# Fitting a helical minibinder to an ASCH domain

An exposed protein surface poses an awkward chemical problem: a binder must cover its greasy patches without leaving nearby polar groups stripped of water and unpartnered. Here the surface belonged to an ASCH domain-containing protein from the Parcubacteria group. All structures and binding changes below were computed, not observed.

Target: MKKKSRLNLNPNEMAFRKIYWPLLQQKKIFTVFRPDSRMCGEHKGYCEGQKVQARIIDKVGTDWAGIPPKFSGKFFKNIIIKKIEIRKIKQLVRRDFKGSTPDIYDKNLLIYHLGVVYNLSPEEINLESLVTKISFVYL

Starting binder: MTEDEIIERFQEFYRRFLEVAKRKRDQGDTSLYNRGVVDRVQERAFKALENGDLDIDEFLRSL

This is the structural model for those sequences.
Amino acid sequence: MKKKSRLNLNPNEMAFRKIYWPLLQQKKIFTVFRPDSRMCGEHKGYCEGQKVQARIIDKVGTDWAGIPPKFSGKFFKNIIIKKIEIRKIKQLVRRDFKGSTPDIYDKNLLIYHLGVVYNLSPEEINLESLVTKISFVYL
Amino acid sequence: MTEDEIIERFQEFYRRFLEVAKRKRDQGDTSLYNRGVVDRVQERAFKALENGDLDIDEFLRSL
């Protein structure tokens, strides 16, 4: 159902919650995870070398009402995608979560939050599932 | 708070939040696996943290 997707996100944008703005300002965040394989050229995939705006969400969207998230106008950082890796979740180790947002700092939290955000069952998101690890640097 | 303190505080919150979510699910309460519920809970926690009011034990007990 299209109402469950995050509509209208520009492929050159990456969204972060407002509480993480101090961490972005200090360049403490440089890793994010996405469900499934999202390679360059694929739907919602990033490419190595791609310039992206790490933008702050001013208001969270409401999926069941079709309301997209609202971005803060001037709160952003320009980043460059440095590395894209497709991994099974079971293959991730502690160092893979370095620079991730604090809500996803180990495999259990990764599974939980991806399941909640994307409405995935345990059969759809578990240790055998693929994720895309995206590493970036700041301009 | 420093950036490292923010990271540590959030990591502690989320580790314990996941424990609560799993315990409730094992008891038949899957509310903390519903996106809308989780979004609202997280928004409350973020506001409390911004205001310096987040007592993690008290917050999680209220869930």
């Amino acid at each position: 159902m299209k109402k469950k997707s995050r509509l209208n996100l520009n492929p050159n944008e990456m969204a972060f919650r407002k509480i993480y703005w101090p961490l972005l300002q200090q360049k403490k965040i440089f890793t994010v995870f996405r469900p499934d394989s999202r390679m360059c050229g694929e739907h919602k995939g990033y490419c190595e070398g791609q310039k992206v705006q790490a933008r702050i969400i001013d208001k969270v969207g409401t999926d069941w009402a079709g309301i997209p998230p609202k971005f803060s106008g001037k709160f952003f950082k320009n980043i460059i995608i440095k590395k894209i890796e497709i991994r099974k979740i079971k293959q991730l180790v502690r160092r893979d979560f370095k620079g991730s947002t604090p809500d996803i700092y180990d495999k259990n939290l990764l599974i939980y939050h991806l399941g909640v955000v994307y409405n995935l069952s345990p059969e759809e998101i578990n240790l055998e599932s693929l994720v895309t690890k995206i590493s970036f640097v700041y301009l | 708070m420093t950036e490292d303190e923010i990271i540590e505080r959030f990591q502690e919150f989320y580790r314990r939040f996941l424990e609560v979510a799993k315990r409730k699910r094992d008891q038949g309460d899957t509310s903390l696996y519903n996106r809308g519920v989780v979004d609202r809970v997280q928004e409350r926690a973020f506001k409390a943290l911004e205001n310096g009011d987040l007592d993690i034990d008290e917050f999680l007990r209220s869930l």

The binder's first helix ran from target Leu23 past Pro102 to Tyr112, a loop followed beside Tyr112, and its second helix faced target Val116, Arg17 and Ile19. Each step was compared with the reference, the best design so far, initially this one.

## The first helix and the loop

The first step put histidine in place of Ile7, alanine in place of Leu32 and serine in place of Gln42, and predicted affinity decreased. His7 kept isoleucine's contact with target Leu23, reached Pro102 and hydrogen-bonded to the Ser100 backbone. Ala32 retained the backbone bond to target Tyr112, and Ser42 bonded to target Arg17. Binder Glu3 lost target Leu23, but the contacts offered no clear explanation.

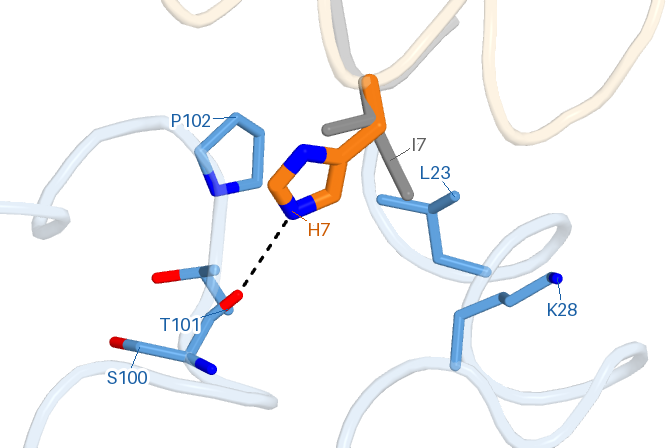
Histidine in place of Ile7 near target Leu23, Ser100 and Pro102, with the old side chain gray, the new one orange and target residues blue. Throughout, dashed lines are the polar contacts of just the one model drawn; the text follows the consensus of the predictions, so the two can differ.

Asparagine in place of Leu32, with arginine in place of Tyr33, was strongly disfavored by the calculation. No reliable binding arrangement emerged. Tyr33 had rested against target Tyr112, and a flexible cation may have been a poor replacement for that ring.

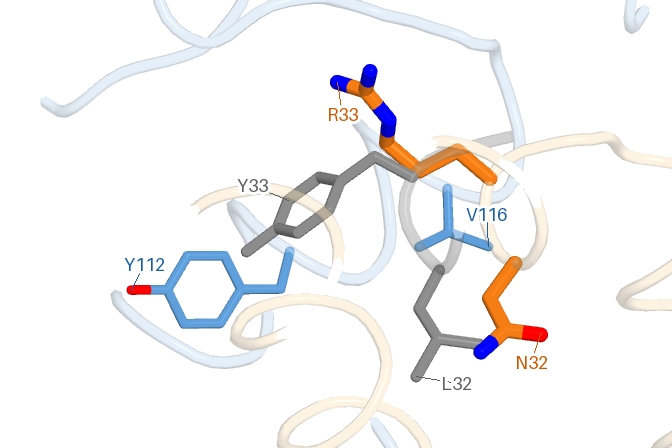
Asparagine in place of Leu32 and arginine in place of Tyr33, with target Tyr112 and Val116.

Tyrosine in place of Phe10, methionine in place of Gln11 and tryptophan in place of Arg15 were predicted to diminish binding greatly. Phe10 had covered target Ile19 and Pro102, Gln11 had met Pro102 and Tyr105, and Arg15 had only grazed Tyr105. The new complex was too uncertain to show which substitution mattered.

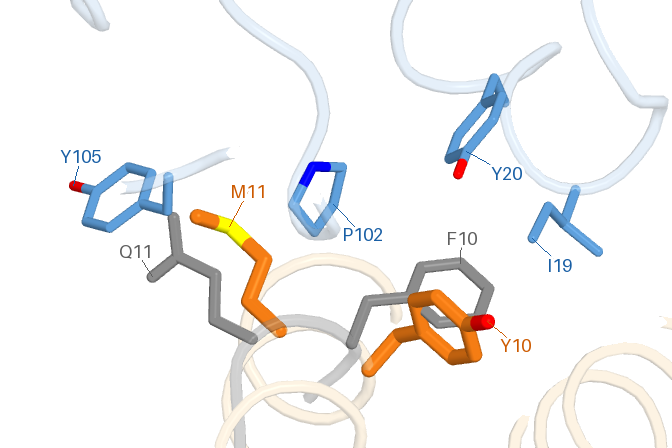
Tyrosine in place of Phe10 and methionine in place of Gln11, with target Ile19, Pro102 and Tyr105.

Lysine in place of Phe10, phenylalanine in place of Gln11 and methionine in place of Tyr33 underperformed badly in silico. The binder shifted. Phe11 spread over target Ile19, Tyr20, Leu23, Pro102 and Asp103 but lost glutamine's backbone hydrogen bond with Tyr105. Lys10 kept only target Ile19, Met33 left Tyr112 for Gly115 and Val116, and binder Asp4 lost its salt bridge to target Lys28. The new packing apparently could not repay those losses.

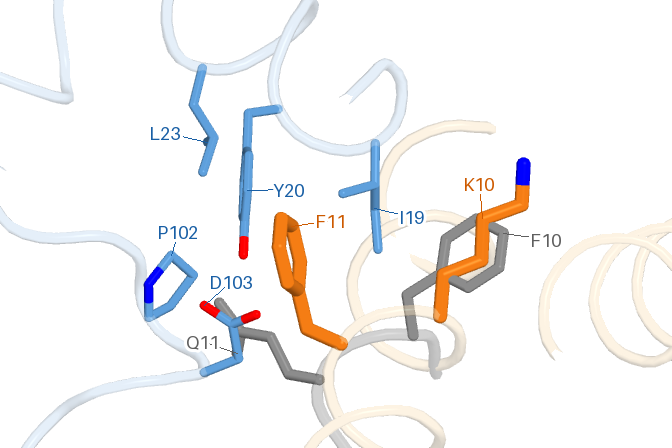
Lysine in place of Phe10 and phenylalanine in place of Gln11 near target Ile19, Tyr20 and Pro102, with the old binder laid onto the new pose.

## Both helices and the surface around target Tyr112

With leucine in place of Gln11, arginine in place of Tyr14 and phenylalanine in place of Arg35, predicted affinity fell steeply. Arg14 formed a salt bridge with target Asp103 but abandoned the ring's contacts with Pro102, Leu109 and His113. Leu11 lost the hydrogen bond to target Tyr105, and Phe35 lost the one to the Val117 backbone. An exposed ion pair may have been poor compensation.

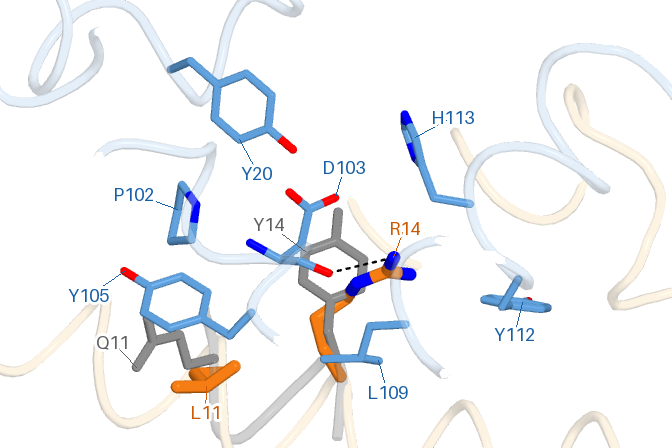
Leucine in place of Gln11 and arginine in place of Tyr14, with target Asp103, Tyr105 and Leu109.

The next step, phenylalanine in place of Ala21, serine in place of Lys22 and tryptophan in place of Glu50, was computed to be highly unfavorable. Phe21 met target Tyr112 as alanine had, Ser22 lost a faint contact with Asn108, and Trp50 lay on Pro22 instead of Ile19. Binder Arg35 also approached target Arg17, so charge repulsion may have contributed.

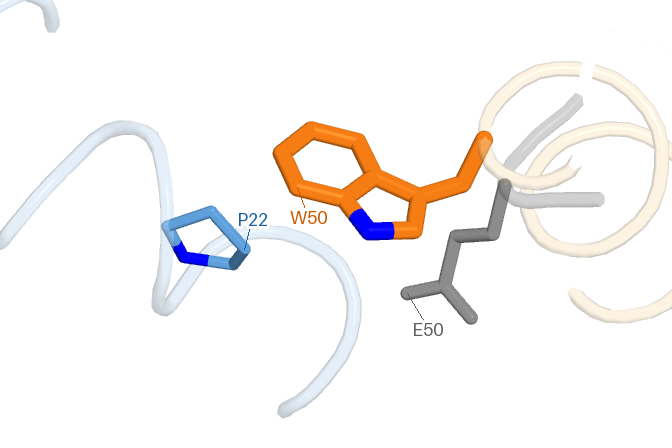
Tryptophan in place of Glu50 beside target Pro22, with the old binder laid onto the new pose.

Tyrosine in place of Ile6, methionine in place of Ala21 and tryptophan in place of Arg35 sharply decreased predicted affinity. The binder could not be placed with confidence. Ile6 had made no lasting target contact, whereas Ala21 had sat against target Tyr112 and Arg35 against Val116 and Val117. Crowding was plausible, since every side chain grew.

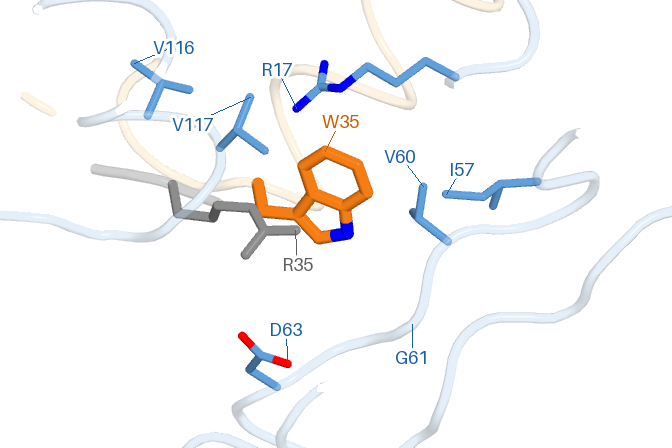
Tryptophan in place of Arg35, with target Val60, Val116 and Val117.

The calculation heavily disfavored methionine in place of Arg15, arginine in place of Phe17 and glutamate in place of Leu18. Again the pose was unresolved. Phe17 and Leu18 had both packed against target Tyr112, with Leu18 also touching Asn108 and Leu109. Losing the ring and bringing a carboxylate to that largely nonpolar surface could each have been costly.

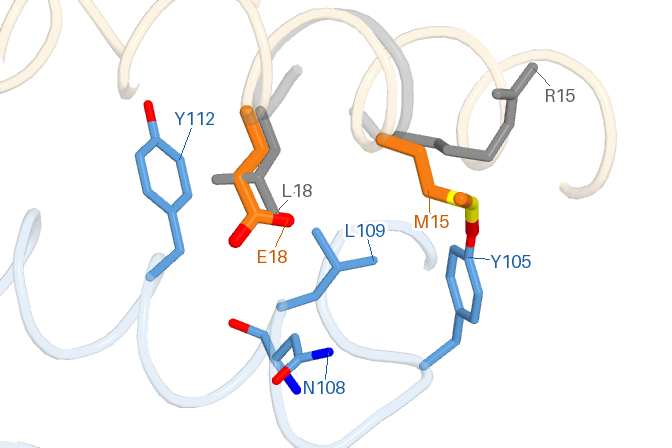
Methionine in place of Arg15 and glutamate in place of Leu18, with target Tyr105, Leu109 and Tyr112.

Valine in place of Ile7, glutamine in place of Tyr33 and glutamine in place of Glu50 underperformed in silico. Val7 still reached target Leu23, but Gln33 only brushed Tyr112, and Gln50 slipped off Ile19. Binder Arg35 also lost its bond to the target Val117 backbone. Thinner coverage was a likely cause.

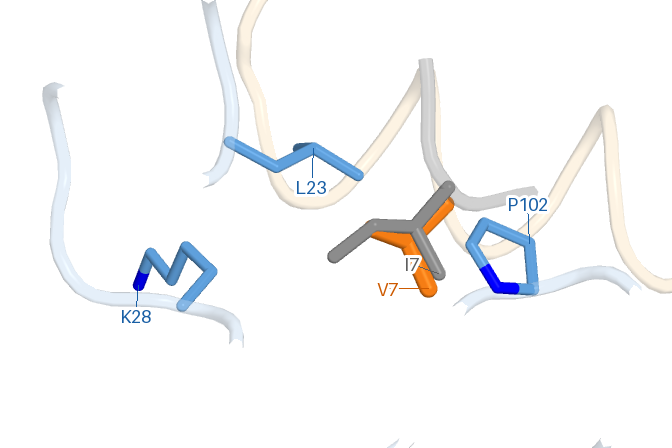
Valine in place of Ile7, with target Leu23, Lys28 and Pro102.

## The target's Pro102 loop and the binder's loop

Predicted affinity decreased with tyrosine in place of Phe10 and asparagine in place of Arg15. Tyr10 kept target Pro102 but lost Ile19, Asn15 skimmed Asp106 and Leu109, and binder Gln11 lost its backbone bond with target Tyr105. The added hydroxyl may have suited this greasy spot poorly, though asparagine is also a weaker helix former than arginine.

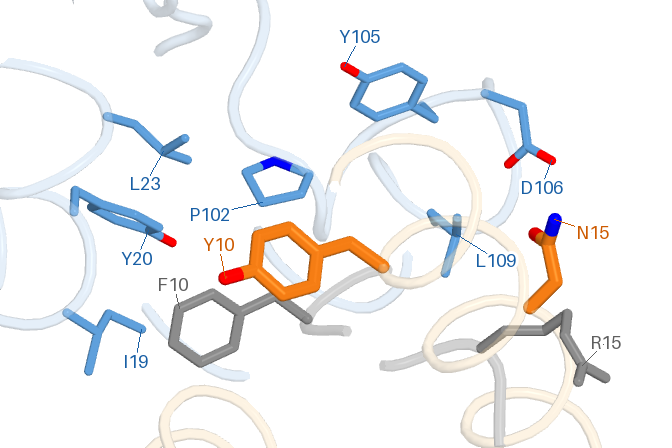
Tyrosine in place of Phe10 and asparagine in place of Arg15, with target Ile19, Pro102 and Tyr105.

Glutamine in place of Arg15 and lysine in place of Leu32 were computed to be very unfavorable. No dependable pose was found. Arg15 had been marginal at target Tyr105, and Leu32 had bonded to Tyr112 through its backbone, so the old contacts did not explain the size of the drop.

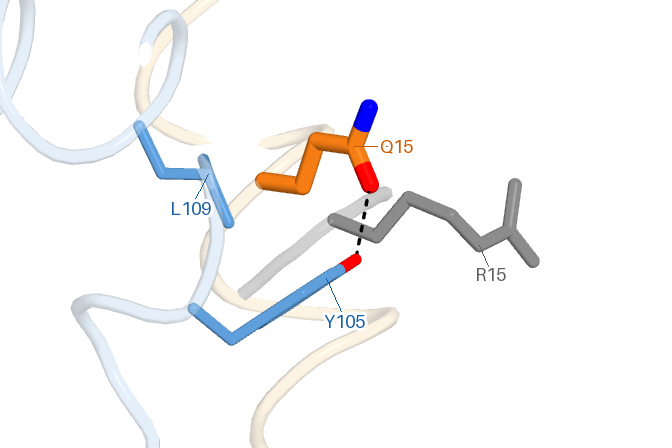
Glutamine in place of Arg15, with target Tyr105 and Leu109.

Glutamate in place of Leu32, paired with arginine in place of Tyr33, was predicted to diminish binding severely. The docking was again uncertain. As in the earlier pairing with asparagine, the loop lost both its leucine and its ring beside target Tyr112, leaving their roles entangled.

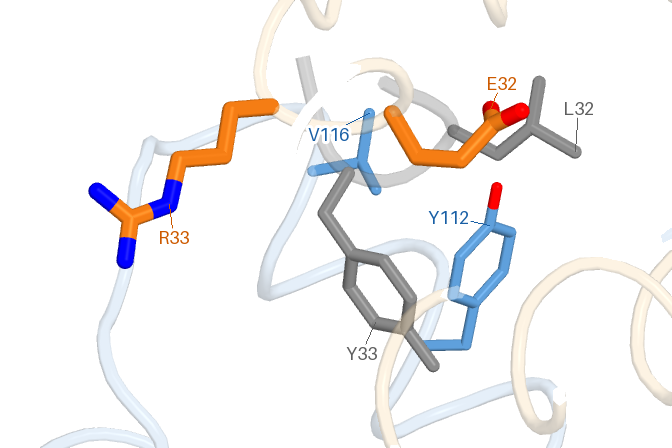
Glutamate in place of Leu32 and arginine in place of Tyr33 near target Tyr112 and Val116, with the variant laid onto the earlier pose.

## Charges and rings along the interface

Aspartate in place of Ile7, methionine in place of Tyr14 and methionine in place of Arg35 left predicted affinity about unchanged, and the reference stayed. Asp7 traded packing on target Leu23 for a salt bridge with Lys28. Met14 still covered target Asp103 and Leu109, though not Pro102 or His113. Met35 kept both target valines and removed a positive charge near target Arg6. Gains and losses may have cancelled.

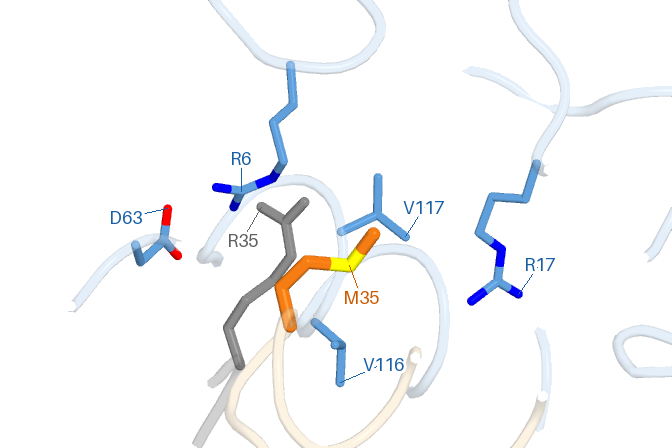
Methionine in place of Arg35, with target Arg6, Val116 and Val117.

Lysine in place of Leu18, with alanine in place of Asp39, was predicted to boost binding. Lys18 preserved leucine's contacts with target Asn108, Leu109 and Tyr112, probably through its long hydrocarbon stem. Ala39 gave up the salt bridge to target Arg17 but hydrogen-bonded to it through the backbone. Binder Tyr14 gained packing on target Tyr112 and a hydrogen bond to His113, while binder Phe10 reached target Asp103, suggesting a snugger fit. Neither substitution was tested alone, and both entered the new reference.

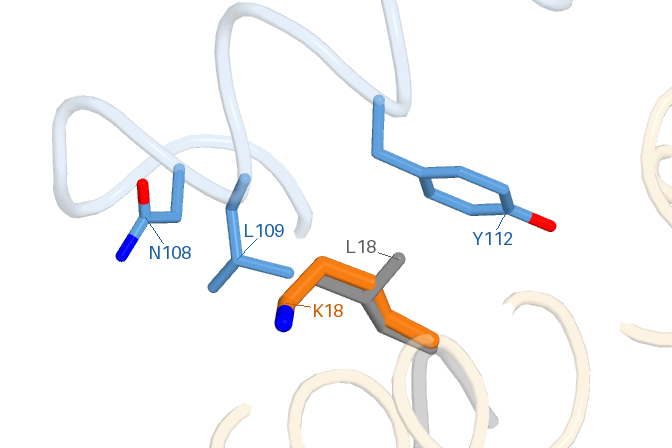
Lysine in place of Leu18, with target Asn108, Leu109 and Tyr112.

Glutamine in place of Tyr14, glycine in place of Phe17 and tryptophan in place of Ala21 were strongly disfavored by the calculation. No trustworthy complex resulted. All the original residues had touched target Tyr112. Removing two rings, adding bulk and putting flexible glycine in a helix probably disrupted that cluster.

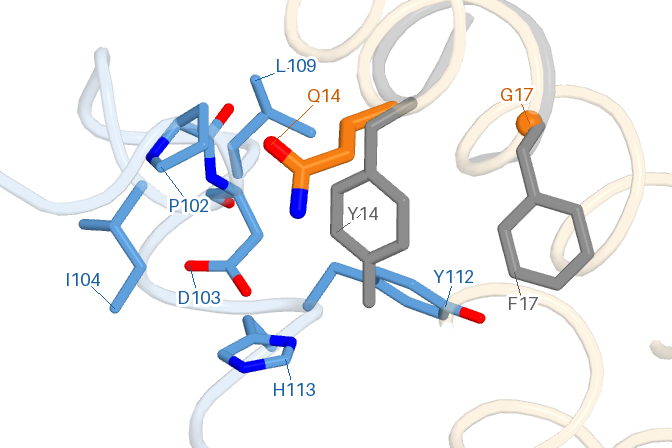
Glutamine in place of Tyr14 and glycine in place of Phe17 near target Leu109, Tyr112 and His113, with the variant laid onto the earlier pose.

Glutamine in place of Glu3, phenylalanine in place of Tyr33 and aspartate in place of Arg40 outperformed the reference in silico. Gln3 only brushed target Pro22, Leu23 and Gln26, where glutamate had packed. Phe33 kept a ring on target Tyr112 without the hydroxyl, and neither residue at position 40 held a target contact. The contacts did not explain the gain, and the substitutions were carried forward together.

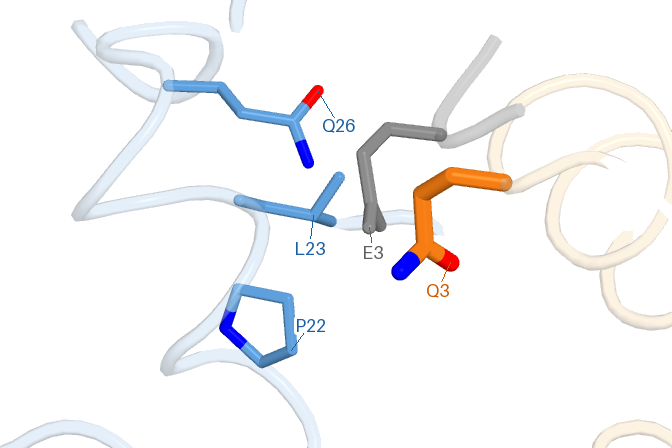
Glutamine in place of Glu3, with target Pro22, Leu23 and Gln26.

## What this surface asks of a binder

The best design overall combined Gln3, Lys18, Phe33, Ala39 and Asp40. It outperformed the start in silico, with a confidently modelled interface.

Final binder: MTQDEIIERFQEFYRRFKEVAKRKRDQGDTSLFNRGVVADVQERAFKALENGDLDIDEFLRSL

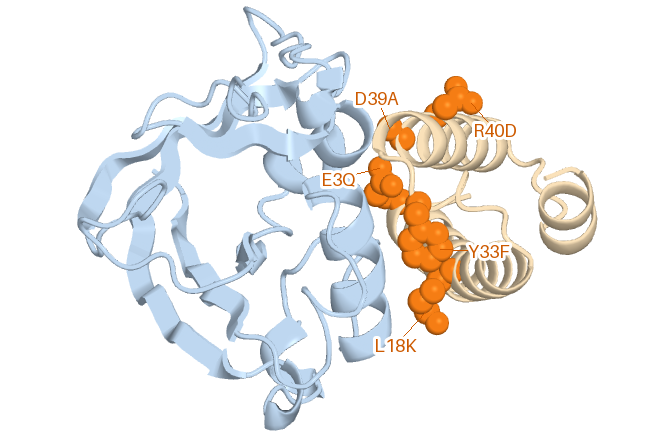
The final complex, with the target pale blue, the binder pale orange and side chains that differ from the start as orange spheres.

Because substitutions came in groups, advice on single positions is inference. The predictions favored surrounding target Tyr112 with binder rings at 14, 17 and 33, a small residue at 21 and a side chain with a hydrocarbon stem at 18, while keeping Leu32. Methionine at 14 was tolerated in one combination.

Elsewhere they favored retaining binder Phe10 and Gln11 on the target's Pro102 loop, Asp4 opposite target Lys28, and Ile7 on target Leu23. On the second helix, Arg35 and Val38 covered target Val116 and Phe46 covered target Ile19. Alanine served at 39, where the salt bridge appeared dispensable.

The calculations disfavored designs with nonaromatic residues at 17 or 33, bulk at 21, glutamate at 18, rings at 35, or replacements for Phe10, Gln11 or Arg15. New contacts alone did not ensure higher predicted affinity, and the favored designs kept the packing around target Tyr112 intact.